# Designing a nanobody against a bacterial FMN-binding protein

The target is a bacterial pyridoxamine 5'-phosphate oxidase-related FMN-binding protein.

Target sequence: MNEVLEFLKNCKVFFVATAEQGKPKVRPFSFVMMHEEKLYFVTGNQKPFFKQIQANPEIEICGTSQKMEWIRLSGKAVPDSRLEIKQRAFEELPFLKNNYKSVENPVMECFYLGEAKADFCKIDGSSKTVVL

Starting nanobody, numbered sequentially rather than by an antibody scheme: QVQLVESGGGLVQPGGSLRLSCAASGFTFSVYVMNWYRQVPGQGLEWVTSIDLDGSTYYADSVKGRFTVSRDNPKSTVSLQMNSLKPEDTGVYYCMAILMSRGTDKHWGQGTQVTVSS

The two are predicted to dock like this:
Amino acid sequence: MNEVLEFLKNCKVFFVATAEQGKPKVRPFSFVMMHEEKLYFVTGNQKPFFKQIQANPEIEICGTSQKMEWIRLSGKAVPDSRLEIKQRAFEELPFLKNNYKSVENPVMECFYLGEAKADFCKIDGSSKTVVL
Amino acid sequence: QVQLVESGGGLVQPGGSLRLSCAASGFTFSVYVMNWYRQVPGQGLEWVTSIDLDGSTYYADSVKGRFTVSRDNPKSTVSLQMNSLKPEDTGVYYCMAILMSRGTDKHWGQGTQVTVSS
Repeated sequence: MNEVLEFLKNCKVFFVATAEQGKPKVRPFSFVMMHEEKLYFVTGNQKPFFKQIQANPEIEICGTSQKMEWIRLSGKAVPDSRLEIKQRAFEELPFLKNNYKSVENPVMECFYLGEAKADFCKIDGSSKTVVL
Repeated sequence: QVQLVESGGGLVQPGGSLRLSCAASGFTFSVYVMNWYRQVPGQGLEWVTSIDLDGSTYYADSVKGRFTVSRDNPKSTVSLQMNSLKPEDTGVYYCMAILMSRGTDKHWGQGTQVTVSS
């Protein structure tokens, strides 16, 4: 679990893929945190991403290390926007308060990755799978 | 070498407009959240606006509706259009880049002076 978190943080940016009516959509993310042994992410509910995961929660995340290694992290996006999760996000990265102001902002949505599987891939074709 | 260079500051009358620009070099611009901060005389450093990797924008309440931030990743620039300027907007405006994956990687420009006065 810490291995996945550290890999994503070291990517600086990672890309999250969703489905929209059978078509792939992808966008950059950069924030991730661990809470209660789950990987949590933050988004705004005004974004197409949030509507896409509500309609189909299946996502895949790809991030590349500086060593030309990459992660494929698949699972289901599970919304969990309890005030304590939002507060934990602000503690992890106080800068998020510029975006969302307070934990009571209904625009701020948090989600974790459920049923998660991580593949750590190397350029030589080898890989390592971790079920989360 | 990381560099952020602001330009476009100056003197303007209340109700006027200015456009600030920030040119970045020495880092991968597209993976950073870009920001404008200002130092208002007699006050601390104040966050003004941010523009995220996906183009989403965020504004302090004091500037919302009057200021517009934009970014041009191919040119490694971030811009701030400031309309309906007020004397309270007077200050030194700084460009700031932050990498949100860890929150500790911040880069600051040298600042550009904006003065709103009759």

All structures and binding outcomes here are computed predictions, and none has been tested in an experiment.

## CDR1 and the target's hydrophobic side chains

Is V31L an upgrade over the starting design for binding?

Result: No, it is predicted to be a sideways move. The binder's Val31 rests against target Val13, and leucine does the same. The extra carbon finds no new partner, and the starting design stays.

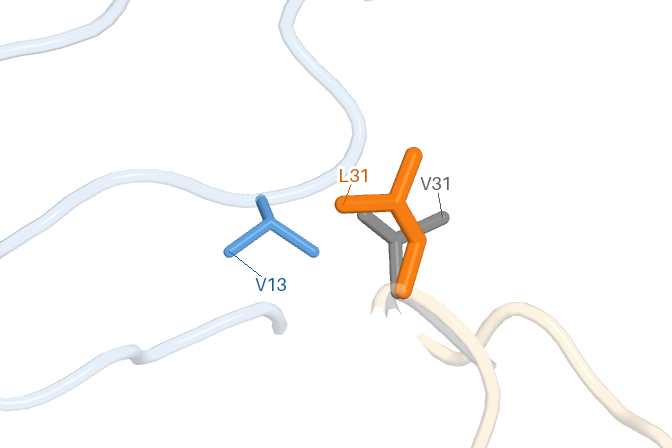
V31L beside target Val13, with the old side chain in gray, the new one in orange and the target in blue. In every panel, a dashed line is a polar contact in that particular model; the text follows the consensus of the predictions, so the two can differ.

What does N35V do to the interaction with the target?

Result: It tightens the predicted interaction. Both asparagine and valine touch target Phe95, but a small nonpolar side chain probably suits that ring better than an amide. Elsewhere, binder Ser50 gains a hydrogen bond to target Asn99, binder Tyr58 reaches target Tyr100, and binder Ser101 forms a backbone hydrogen bond with target Ser30. N35V is carried forward.

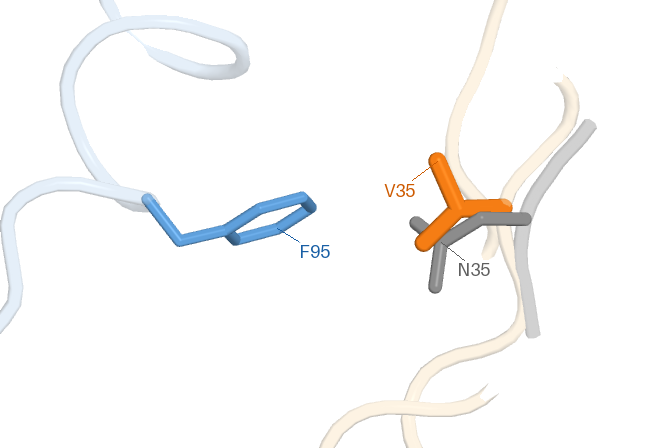
N35V beside target Phe95.

Is there any binding penalty from V35W?

Result: Yes, a large predicted penalty. Tryptophan keeps valine's contact with target Phe95 and adds target Asn98, but binder Val33 loses touch with Phe95 and the backbone bond to target Ser30 disappears. The bulky ring may push its neighbors out of place. Val35 stays.

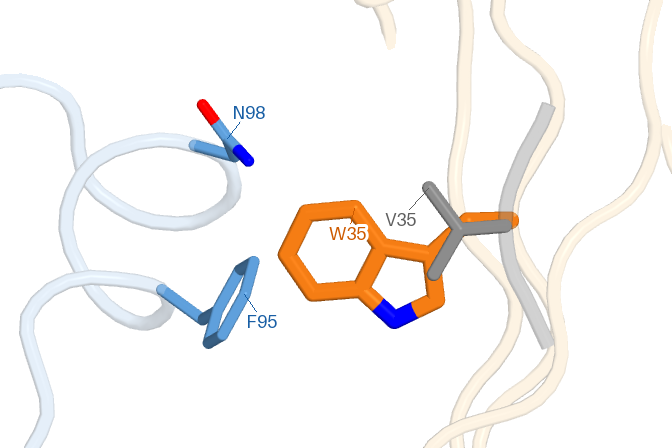
V35W with target Phe95 and Asn98.

## Charged positions in CDR3 and CDR2

What is the binding verdict on R102E?

Result: Unfavorable, with much weaker binding predicted. In CDR3, the binder's Arg102 forms a salt bridge with target Glu6, lies against target Lys9 and hydrogen-bonds to target Asn10. With glutamate, the binder cannot be placed reliably on the target. Repulsion from Glu6 is a plausible cause, and Arg102 stays.

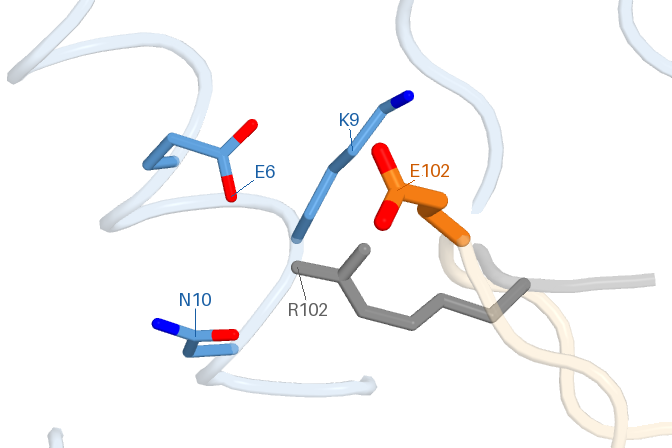
R102E overlaid on the earlier design's pose, with target Glu6, Lys9 and Asn10.

Can you order D54W without worrying about losing binding?

Result: No, predicted binding drops sharply. The binder's Asp54, in CDR2, pairs with the positive charge of target Lys47. Tryptophan removes the acid and adds considerable bulk, and no dependable bound arrangement emerges. Either difference could be responsible. Asp54 is kept.

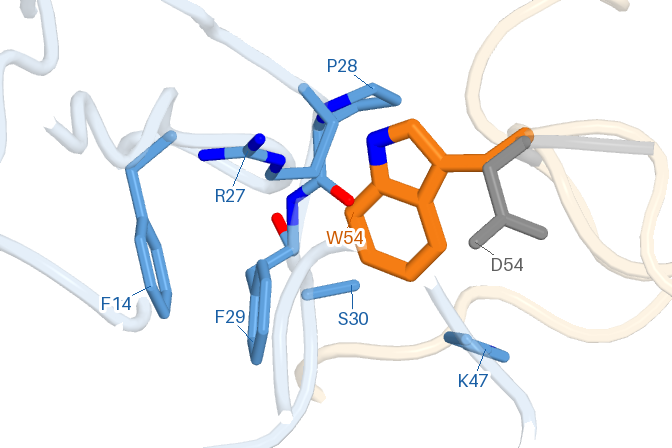
D54W overlaid on the earlier design's pose, with target residues including Pro28, Phe29 and Lys47.

## CDR2 near target Asn99, and the CDR3 loop

Is Y58S an upgrade over the best design so far?

Result: No, it is a steep predicted downgrade. The binder's Tyr58, in CDR2, lies against target Asn99 and Tyr100. Serine only grazes target Asn98 and Asn99, and the backbone bond to target Ser30 is lost. It seems too small to replace the ring's broad surface, so the change is dropped.

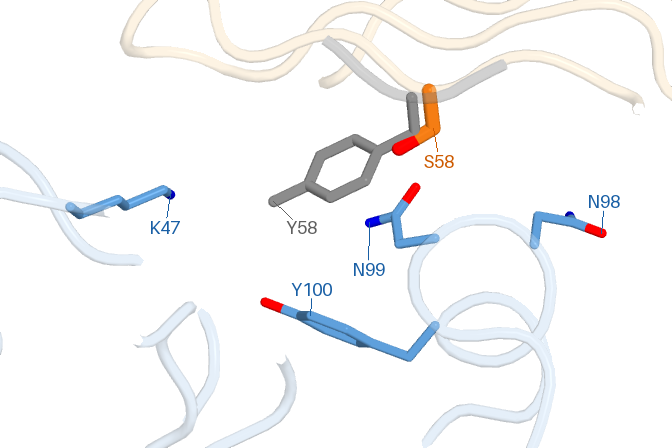
Y58S with target Lys47, Asn98, Asn99 and Tyr100.

What does Y58Q do to the interaction with the target?

Result: It greatly loosens the modeled interaction. Glutamine touches target Asn99 but not Tyr100. Binder Tyr37, Ser50 and Tyr59 lose their hydrogen bonds to target Asn98, Asn99 and Lys101, respectively, although binder Val31 picks up target Lys12. A flexible amide apparently cannot stand in for the ring, and Tyr58 stays.

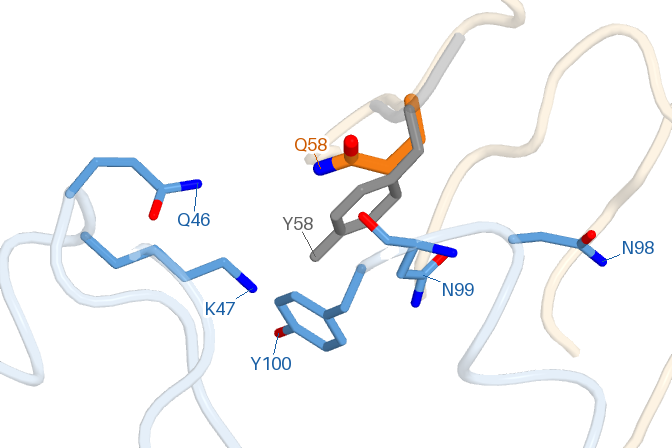
Y58Q with target Gln46, Lys47, Asn98, Asn99 and Tyr100.

Does R102Y carry any binding penalty?

Result: Yes, a penalty is predicted. Tyrosine preserves arginine's contact with target Lys9 and its hydrogen bond to target Asn10, but gives up the salt bridge to target Glu6. The backbone bond to target Ser30 also goes. Together with the larger loss from glutamate, this suggests that positive charge matters here. Arg102 remains.

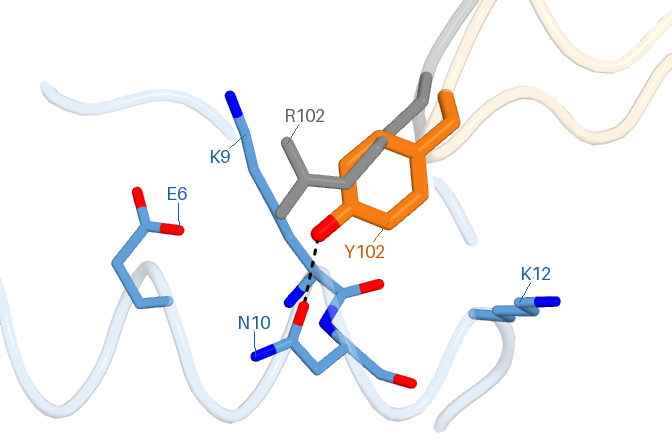
R102Y with target Glu6, Lys9, Asn10 and Lys12.

What is the binding verdict on M100L?

Result: Indifferent, with no real change predicted. The binder's Met100, in CDR3, sits among target Ser30, Leu93, Phe95 and Leu96. Leucine keeps all but Leu96, while binder Ser56 loses its hydrogen bond to target Lys47. Neither loss appears costly, but with nothing gained, Met100 stays.

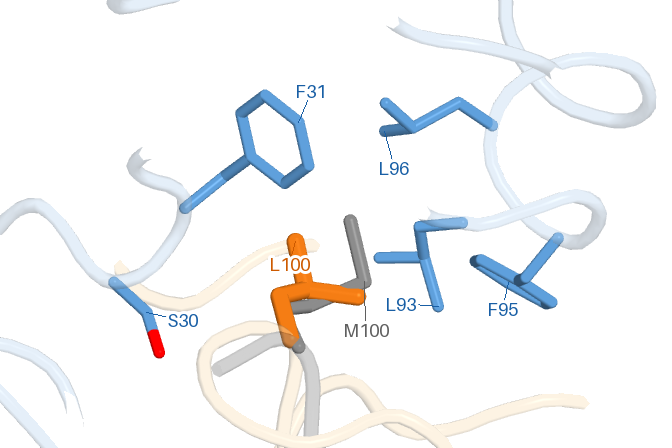
M100L with target Ser30, Phe31, Leu93, Phe95 and Leu96.

Can you order Y58D and expect to keep binding?

Result: No, binding is expected to fall a long way. Aspartate touches target Asn99 but misses Tyr100, and binder Ser50, Ser56 and Tyr59 all lose hydrogen bonds to the target. As with serine and glutamine, the missing ring is a likely cause. The change is discarded.

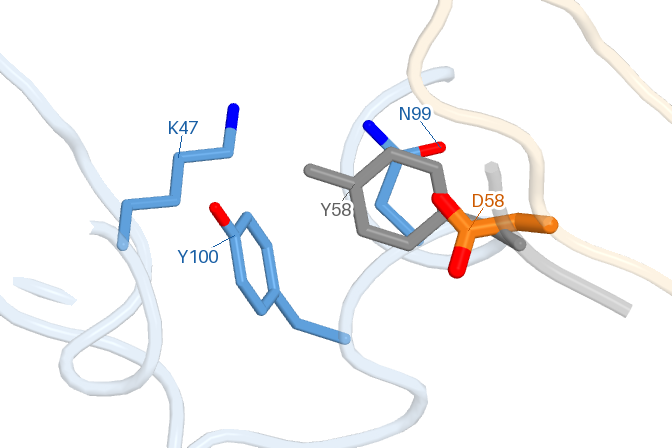
Y58D with target Lys47, Asn99 and Tyr100.

Is S50A an upgrade over the best design so far?

Result: No, it is a major downgrade in predicted binding. The binder's Ser50, in CDR2, hydrogen-bonds to target Asn99, which alanine hardly reaches. Bonds to target Asn98 and Ser30 also vanish, and binder Arg102 ends up near the like charge of target Lys9. The site may prefer a polar group, though the cost cannot be pinned on one bond. Alanine is not kept.

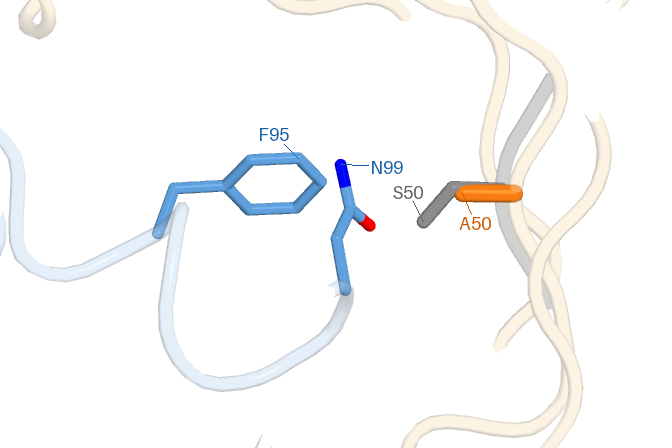
S50A with target Phe95 and Asn99.

What does S50Q do to the interaction with the target?

Result: It loosens the predicted interaction severely. Glutamine keeps the bond to target Asn99 and touches target Phe95, and binder Asp52 also bonds to Asn99. However, binder Tyr37, Tyr58 and Ser101 lose contacts with target Asn98, Tyr100 and Lys9, respectively. The longer side chain may crowd the site, and it is set aside.

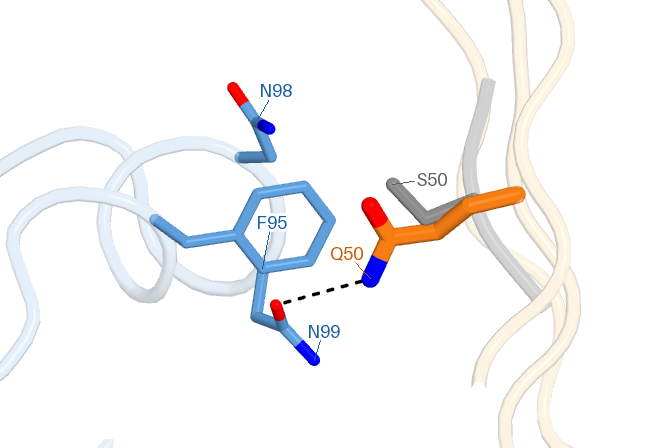
S50Q with target Phe95, Asn98 and Asn99.

## The surfaces around target Val13 and Phe95

Is there any binding penalty from V31Y?

Result: None; it is a predicted bonus. In CDR1, tyrosine keeps valine's contact with target Val13 and extends to target Lys12, while binder Met100 gains target Phe31. An aromatic ring can lie along lysine's nonpolar stem, and this added reach may explain why tyrosine helps where leucine does not. The best design so far now carries V31Y+N35V.

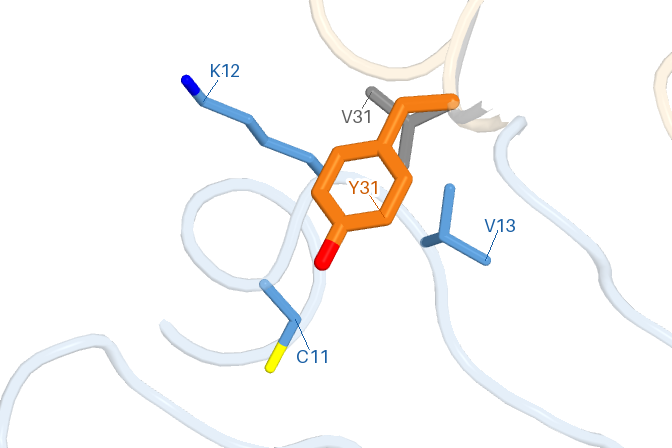
V31Y with target Cys11, Lys12 and Val13.

What is the binding verdict on V35N?

Result: Unfavorable, with weaker binding predicted. The restored asparagine still touches target Phe95, but binder Ser50 loses its bond to target Asn99, and binder Met100 loses target Ser30 and Phe31. Valine's advantage therefore seems to hold with binder Tyr31 present, and Val35 stays.

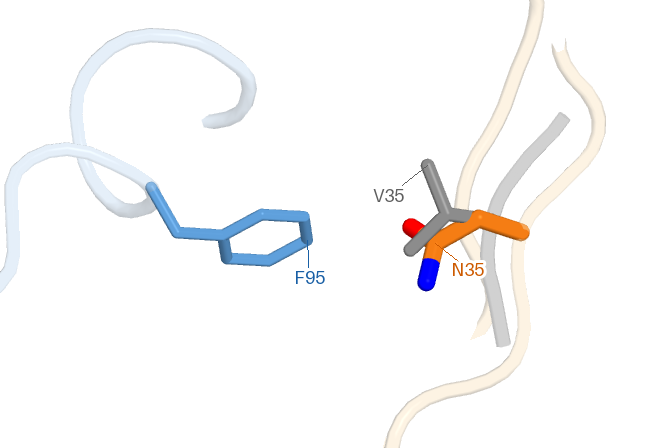
V35N beside target Phe95.

Can you order M100T without worrying about losing binding?

Result: Yes, predicted binding holds steady. Threonine gives up methionine's contacts with target Phe31, Phe95 and Leu96, keeps target Leu93 and hydrogen-bonds to target Ser30. Binder Met96 also leaves Phe95, and binder Arg102 nears the positive charge of target Lys9. The new bond may offset the lost packing. Met100 is retained.

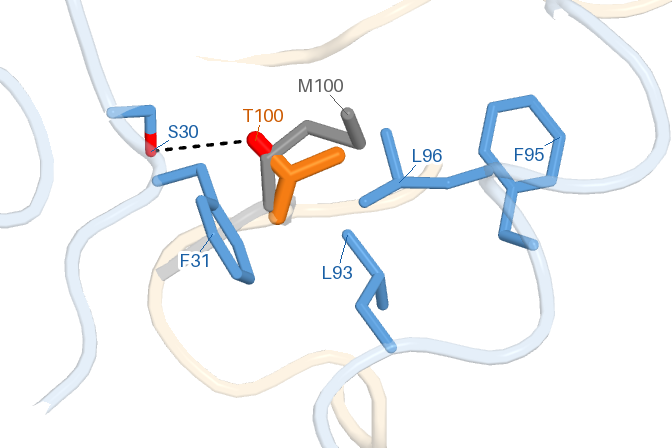
M100T with target Ser30, Phe31, Leu93, Phe95 and Leu96.

Is L53D an upgrade over the best design so far?

Result: No, it is a predicted downgrade. The binder's Leu53, in CDR2, covers target Val13 and Pro28, whereas aspartate only brushes Pro28. Among other shifts, binder Tyr31 trades target Lys12 for Phe15 and Pro28. A short, charged side chain is probably a poor match for this nonpolar patch, so Leu53 stays.

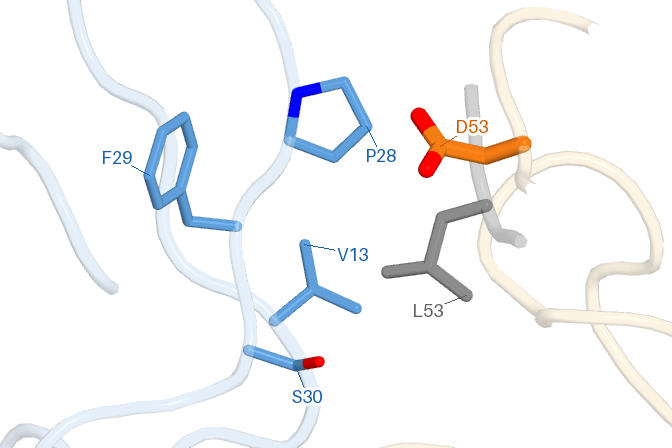
L53D with target Val13, Pro28, Phe29 and Ser30.

## CDR2 along target Phe95 to Tyr100

What does S50D do to the interaction with the target?

Result: It tightens the modeled interaction. Aspartate exchanges serine's hydrogen bond to target Asn99 for contact with target Phe95. Binder Tyr37, Tyr58 and Met96 lose their contacts with target Asn98, Tyr100 and Phe95, respectively. These contacts do not explain the gain, but they suggest that the bond to Asn99 is dispensable. S50D is carried forward.

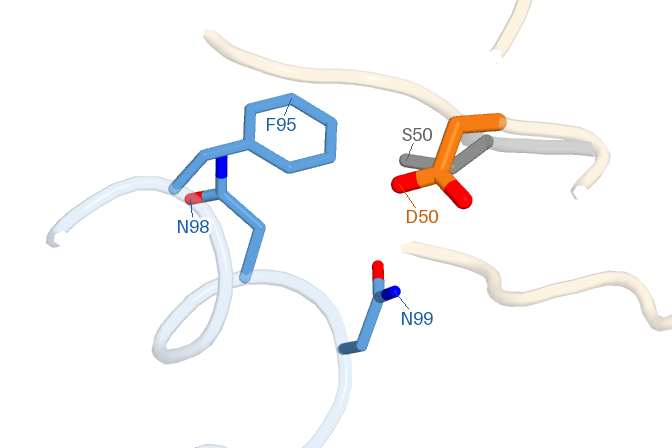
S50D with target Phe95, Asn98 and Asn99.

Does Y58R carry any binding penalty?

Result: Yes, a heavy one is predicted. Arginine touches target Asn99 as tyrosine does. Binder Tyr37 regains its bond to target Asn98 and binder Asp52 forms a salt bridge with target Lys47, while binder Ser101 loses its bond to the backbone of target Lys9. The contacts leave so large a drop unexplained, though the missing ring is again a suspect. Tyr58 stays.

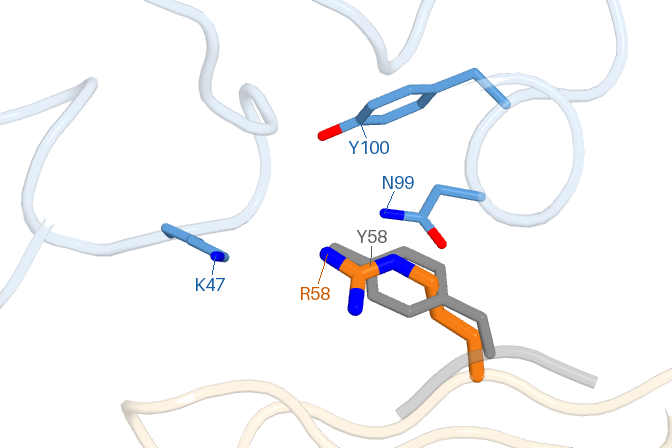
Y58R with target Lys47, Asn99 and Tyr100.

## The whole interface

The best design overall carries V31Y+N35V+S50D. It is predicted to bind far better than the starting nanobody, and its interface is modeled with confidence.

Final sequence: QVQLVESGGGLVQPGGSLRLSCAASGFTFSYYVMVWYRQVPGQGLEWVTDIDLDGSTYYADSVKGRFTVSRDNPKSTVSLQMNSLKPEDTGVYYCMAILMSRGTDKHWGQGTQVTVSS

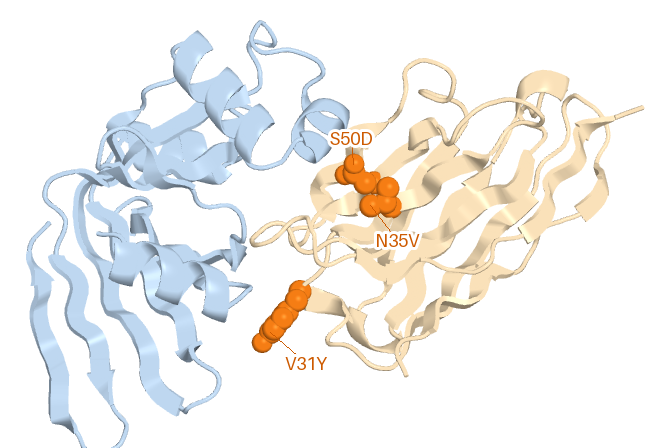
The final complex, with the target in pale blue, the binder in pale orange and the side chains of V31Y+N35V+S50D as orange spheres.

The predictions favor a binder that surrounds target Phe95 with mostly nonpolar side chains, here Val33, Val35, Ile98 and Met100. Binder position 35 does best with compact valine, ahead of asparagine or tryptophan, while position 100 tolerates leucine and threonine. At binder position 50, short polar side chains are preferred, aspartate most of all, for reasons that remain unclear. Around target Val13, the favored binder residues are an aromatic Tyr31 and a hydrophobic Leu53.

The predictions also favor complementary charges, with binder Arg102 facing target Glu6 and binder Asp54 facing target Lys47. Binder Tyr58 is worth keeping against target Asn99, since every replacement tried is predicted to be far worse. The changes to avoid are those that remove this ring, break either salt bridge, put an acid at binder position 53, overfill position 35, or place alanine or glutamine at position 50.